# Changing a nanobody against a VOC family protein

Target, a VOC family protein from Alphaproteobacteria (possibly one domain of it): MTPALVPELSVTDWRATQSVLHTLGFTTKYERPDEGFAYLTREGADLMIDQIGTGRDFDSNLTPPLGRGLNLQIRVTDAQSLYAAAQSANLPIPLPLEDKWYRTPAGQEGNRQFIAALPDGYLLRFYQDLGTKP

Starting nanobody: QVQLVESGGGLVQAGGTLKLSCAASGSFSAIFGMAWYRQAPGKQRELVASITYSDIIKYADSVKGRFTISKDNAENTLYLRMNSLKPEDTAVYYCKAIVLAGLLFSDYWGQGTQVTVSS

Co-folded model of the target and the binder:
């Protein structure tokens, strides 16, 4: 089932970005190599990437870091294991792994989360739902 | 704060080789990427080569095959090996770092090092 929202990221090197996303547990659902395009999925989160300069109107002035002002929040079942993978791949990690708890009317809700940067600077916020506590 | 210090510039004859270095120091949580730019007299500053944290490398068309960018993560040092130098490569070469602190990207520039290629 295709998600209702699928971000498409313009990237400077689609094979390099695809490789990083594979390291982060994404799999390529399909690709169009002649266009520098890949569609990737992980636990129901889908992303598209495409190579800058393959007929898109951004070709003259896109300079990394890309995606300023945006971060993509991606639910995962095991944030700690993914964090270790991001560290092993030497990705920039502007927000190290943390447990963040929020007050709610029924108690507290928690996320185990971190933020890593893709090669062009797009920020991915991975989080694991920790559930609730009193 | 990040400081970038370039070295390795100088005068060289056409066809020669130089190796530029850029040492990064200071307080930062992550370096997203580093790059070499150059500016010839009367011209705008232009990208020469860049390298990201994940070792994604890009070269300007004018230097492909002649220049090699590399880095030493243990020493926070960026290099540019310049082979087969041409008079057209004469410029001040600047090191740039893009640093990620929290969710903010910040640019830092070095002072520049002069490269002069005589005919």

The target site combines proline-rich loops (Pro64, Pro65, Pro92, Pro94, Pro119), nonpolar strand residues (Ile115, Leu123) and the charged Arg68. The binder reaches it with its three variable loops, CDR1 to CDR3. Numbering is sequential along each chain and follows no antibody scheme. All structures and outcomes here are computed, and none has been measured.

## Step 1: phenylalanine 105 to arginine

Problem: What does changing phenylalanine 105 to arginine in CDR3 do?

Solution: It is predicted to weaken binding. Phe105 lies against target Pro65, Gly121 and Leu123, a largely nonpolar patch that probably suits a ring better than a charge. The variant has no reliable pose.

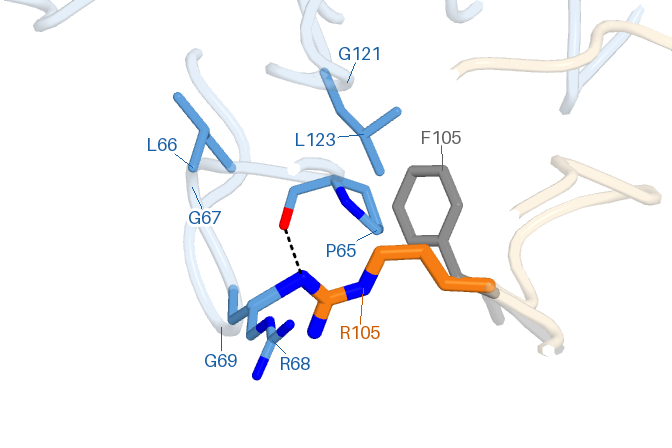
Phenylalanine 105 (old side chain, gray) to arginine (new, orange), with target residues including Pro65, Gly121 and Leu123 in blue. Throughout, dashed lines are the polar contacts of just the one model drawn; the text goes by what most predictions agree on, which may be fewer bonds.

## Step 2: isoleucine 56 to tyrosine, phenylalanine 105 to aspartate

Problem: How does the binder fare with isoleucine 56 to tyrosine in CDR2, plus phenylalanine 105 to aspartate?

Solution: Predicted affinity is lower. Ile56 originally rests on target Pro119, and the variant cannot be placed with confidence. A charge at 105 is again a plausible cause, but the two changes cannot be separated.

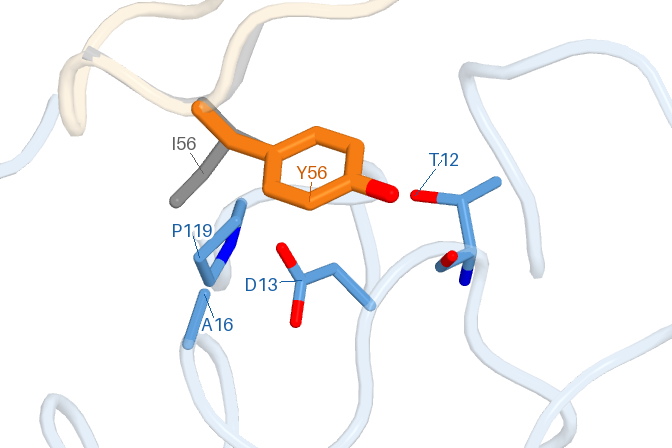
Isoleucine 56 to tyrosine, overlaid on the parent's pose near target Thr12 and Pro119.

## Step 3: phenylalanine 32 to asparagine

Problem: What follows from changing phenylalanine 32 to asparagine in CDR1?

Solution: The variant is expected to be a weaker binder, and its position is uncertain. Phe32 spans target Pro64, Pro65, Pro119, Asp120 and Gly121. A small amide probably cannot cover both loops.

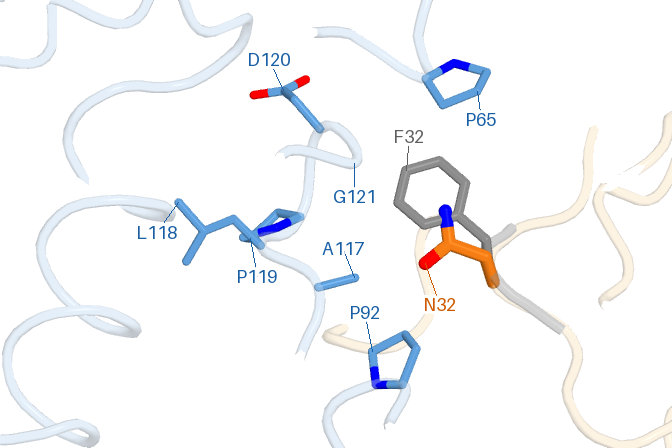
Phenylalanine 32 to asparagine, overlaid on the parent's pose near target Pro65, Pro119 and Gly121.

## Step 4: leucine 103 to serine

Problem: What is the effect of leucine 103 to serine in CDR3?

Solution: The modelled interface improves, and Ser103 joins the parent sequence. Leucine presses on target Ile115 and Leu123, whereas serine only grazes these and Asn71. Binder Leu100 now reaches Leu123, Ile56 meets Asp120, and Ser54 hydrogen-bonds to the Pro119 backbone, although Tyr53 leaves Leu91. The smaller residue may let the loops settle more closely.

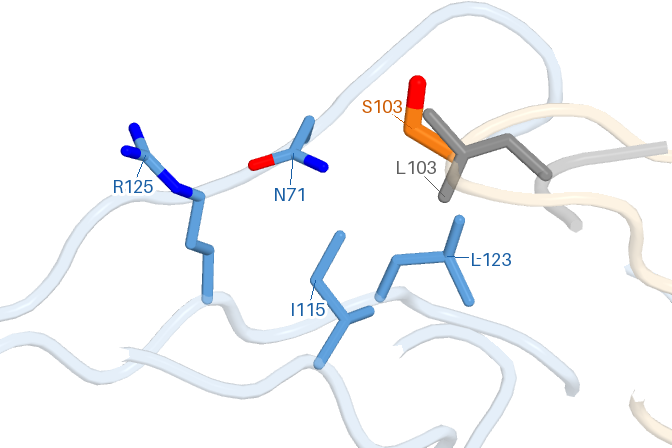
Leucine 103 to serine, beside target Asn71, Ile115 and Leu123.

## Step 5: phenylalanine 32 to leucine

Problem: With Ser103 in place, what does phenylalanine 32 to leucine do?

Solution: Predicted affinity is much lower, and no dependable pose emerges. Leucine is nonpolar but lacks the flat ring that lies against target Pro64, Pro65, Asp120 and Gly121, so shape appears to matter.

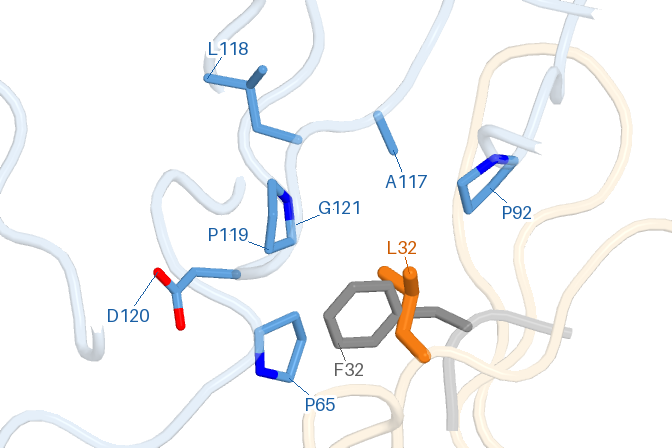
Phenylalanine 32 to leucine, near target Pro65, Asp120 and Gly121.

## Step 6: alanine 30 to asparagine, phenylalanine 105 to tyrosine

Problem: What happens when alanine 30 to asparagine in CDR1 accompanies phenylalanine 105 to tyrosine?

Solution: The pair is predicted to strengthen binding greatly, and both changes are kept. Tyr105 preserves the ring's packing on target Pro65, Arg68, Gly121 and Leu123. It adds a hydrogen bond to the Gly121 backbone, and its own backbone bonds to Arg68. Position 30 trades packing on target Pro92 for a light touch on Ile93 and Pro94.

Elsewhere, binder Lys58 gains a hydrogen bond to the Leu62 backbone, Tyr53 loses those to Ala117 and Leu118, and Lys96 approaches the like-charged Arg68. Tyrosine's bonds offer a plausible explanation, but neither change is tested alone.

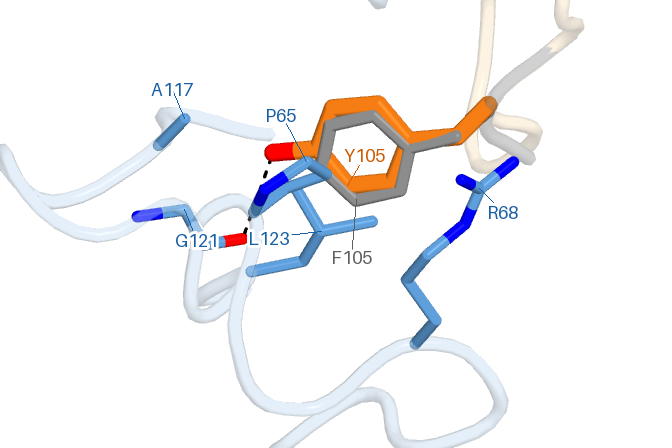
Phenylalanine 105 to tyrosine, among target Pro65, Arg68, Gly121 and Leu123.

## Step 7: phenylalanine 32 to leucine

Problem: How does phenylalanine 32 to leucine fare alongside Asn30 and Tyr105?

Solution: The modelled interface deteriorates sharply. Leucine holds target Pro65, Asp120 and Gly121 but misses Pro64. Binder Thr52, Ser54 and Ile56 also lose contacts, which gains at Asn30 and Tyr53 apparently cannot offset. The ring may help seat CDR2.

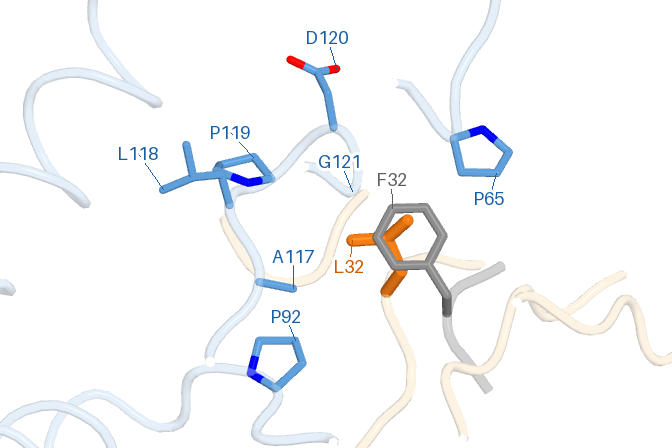
Phenylalanine 32 to leucine, with target Pro65, Pro119, Asp120 and Gly121.

## Step 8: aspartate 107 to serine

Problem: What results from aspartate 107 to serine in CDR3?

Solution: It is predicted to impair binding severely. Asp107 forms a salt bridge with target Arg68, while neutral serine makes no lasting contact. Binder Tyr105 also loses its backbone bond to Arg68, and Lys58 its bond to Leu62.

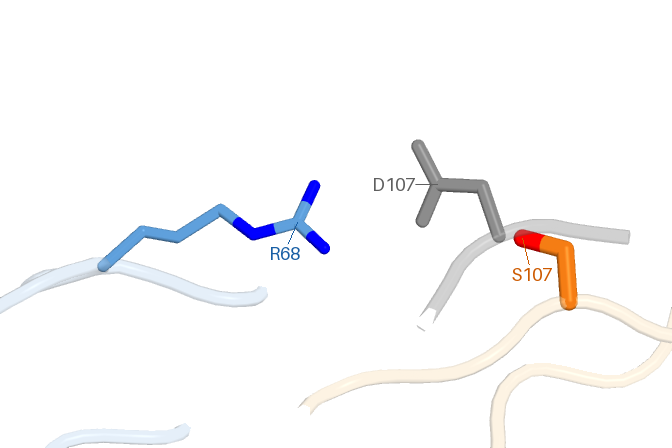
Aspartate 107 to serine, near target Arg68.

## Step 9: leucine 104 to lysine

Problem: How does leucine 104 to lysine in CDR3 affect the design?

Solution: Predicted affinity is higher, so Lys104 enters the parent sequence. Neither residue touches the target steadily, and the contacts do not explain the gain. Lysine may simply suit an exposed position.

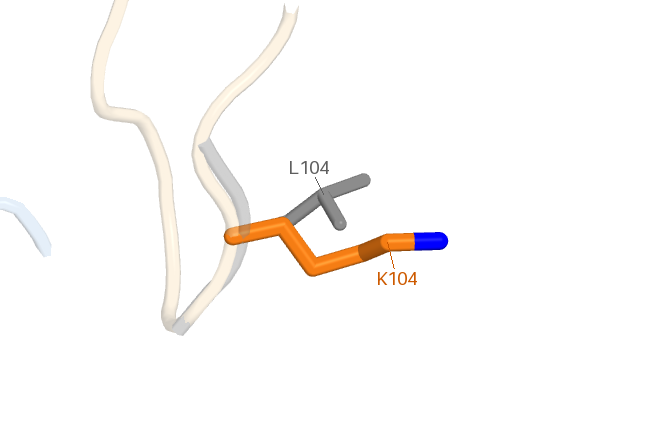
Leucine 104 to lysine, with no target residue close enough to draw.

## Step 10: serine 54 to threonine

Problem: What comes of serine 54 to threonine in CDR2?

Solution: The change is predicted to weaken binding. Both residues just brush target Pro119, so the contacts leave it unclear why the extra methyl group is disfavored.

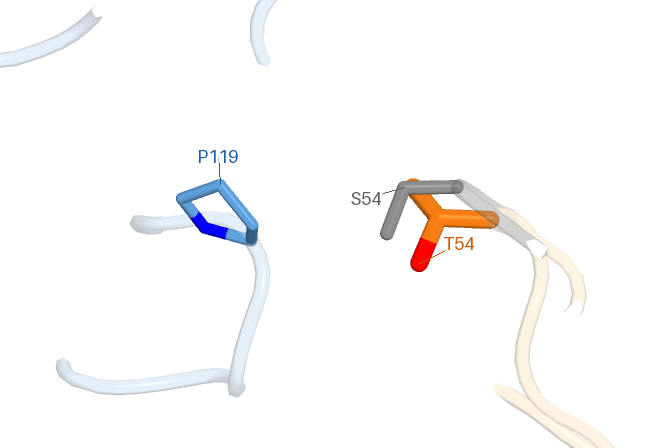
Serine 54 to threonine, beside target Pro119.

## Step 11: isoleucine 98 to leucine

Problem: What does isoleucine 98 to leucine in CDR3 do?

Solution: The variant is expected to be a much weaker binder. Both isomers contact target Pro65, but binder Thr52 loses its packing on Pro64, Lys58 on Thr63, and Leu100 on Leu123, while Tyr53 gains contacts with Ala117 and Leu118. Moving the side chain's branch point may disturb the wider fit.

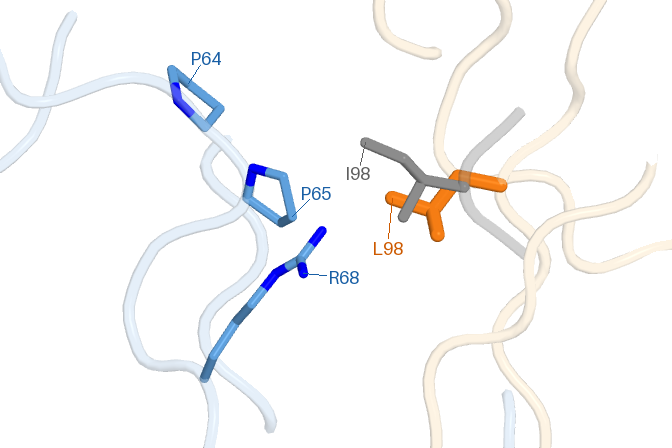
Isoleucine 98 to leucine, near target Pro64, Pro65 and Arg68.

## Step 12: alanine 101 to lysine

Problem: What is the outcome of alanine 101 to lysine in CDR3?

Solution: Predicted affinity is about the same, and the parent sequence stands. Either residue only skims target Pro94, suggesting a tolerant position at the interface's edge.

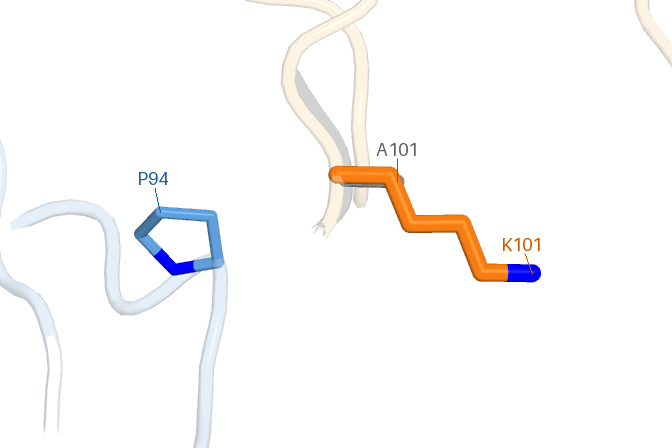
Alanine 101 to lysine, beside target Pro94.

## Step 13: aspartate 107 to asparagine

Problem: How does the design respond to aspartate 107 to asparagine?

Solution: The modelled interface deteriorates markedly. The salt bridge to target Arg68 disappears and the pose shifts, parting binder Tyr105 from Arg68 and Lys58 from Thr63. Asparagine matches aspartate in size, which points to the missing charge.

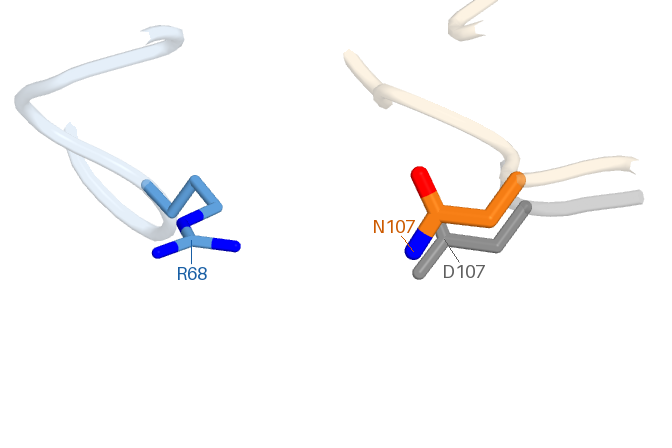
Aspartate 107 to asparagine, near target Arg68.

## Step 14: isoleucine 98 to arginine, leucine 100 to valine

Problem: What happens with isoleucine 98 to arginine and leucine 100 to valine, both in CDR3?

Solution: Together they are predicted to impair binding greatly, leaving no trustworthy pose. In the parent, Ile98 covers target Pro65, and Leu100 bridges Pro94 and Leu123. Arginine may fit poorly and valine may fall short, but their separate effects are unknown.

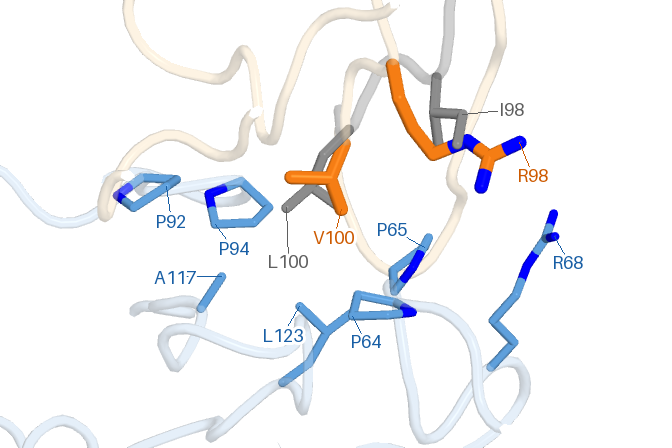
Isoleucine 98 to arginine and leucine 100 to valine, near target Pro65, Pro94 and Leu123.

## Step 15: aspartate 107 to glutamine

Problem: What does aspartate 107 to glutamine do?

Solution: Predicted affinity is far lower. Glutamine finds no steady partner, and binder Tyr105 again loses target Arg68, despite new contacts at Tyr53 and Ser54. A longer neutral side chain seems no substitute for the charge.

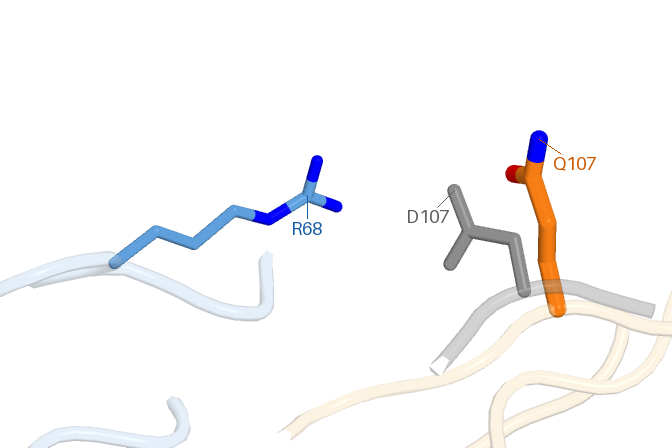
Aspartate 107 to glutamine, near target Arg68.

## The resulting design

The best design overall: QVQLVESGGGLVQAGGTLKLSCAASGSFSNIFGMAWYRQAPGKQRELVASITYSDIIKYADSVKGRFTISKDNAENTLYLRMNSLKPEDTAVYYCKAIVLAGSKYSDYWGQGTQVTVSS

It carries Asn30, Ser103, Lys104 and Tyr105. It is expected to be a much stronger binder than the start, though its modelled interface is only moderately confident.

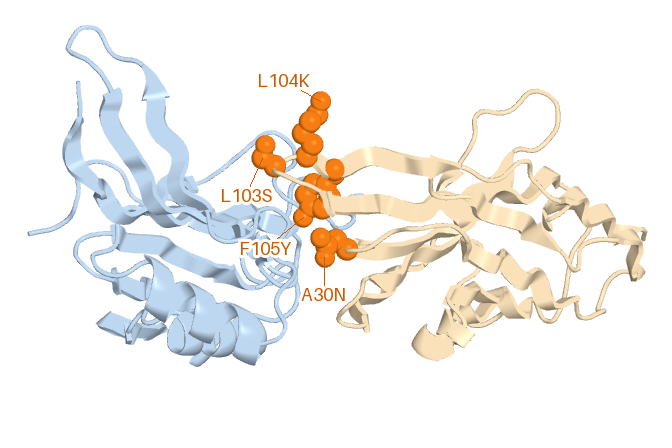
The final complex, with the target pale blue, the binder pale orange and the changed side chains as orange spheres.

## What this target wants

The predictions favor a closely shaped nonpolar core: binder Phe32 across target Pro64, Pro65, Asp120 and Gly121, Ile98 on Pro65, and Leu100 between Pro94 and Leu123. They favor an aromatic ring at binder position 105, with tyrosine adding hydrogen bonds, and a negative charge at 107 facing target Arg68. Binder Tyr53 and Ile56 flank target Pro119, while Lys58 hydrogen-bonds along target Asn61 to Thr63.

Around this core, the predictions prefer serine to leucine at binder position 103 and lysine to leucine at 104, and they tolerate lysine at 101. They argue against losing the ring at 32, placing a charge at 105 or neutralizing 107, and even against the conservative substitutions of leucine at 98 and threonine at 54.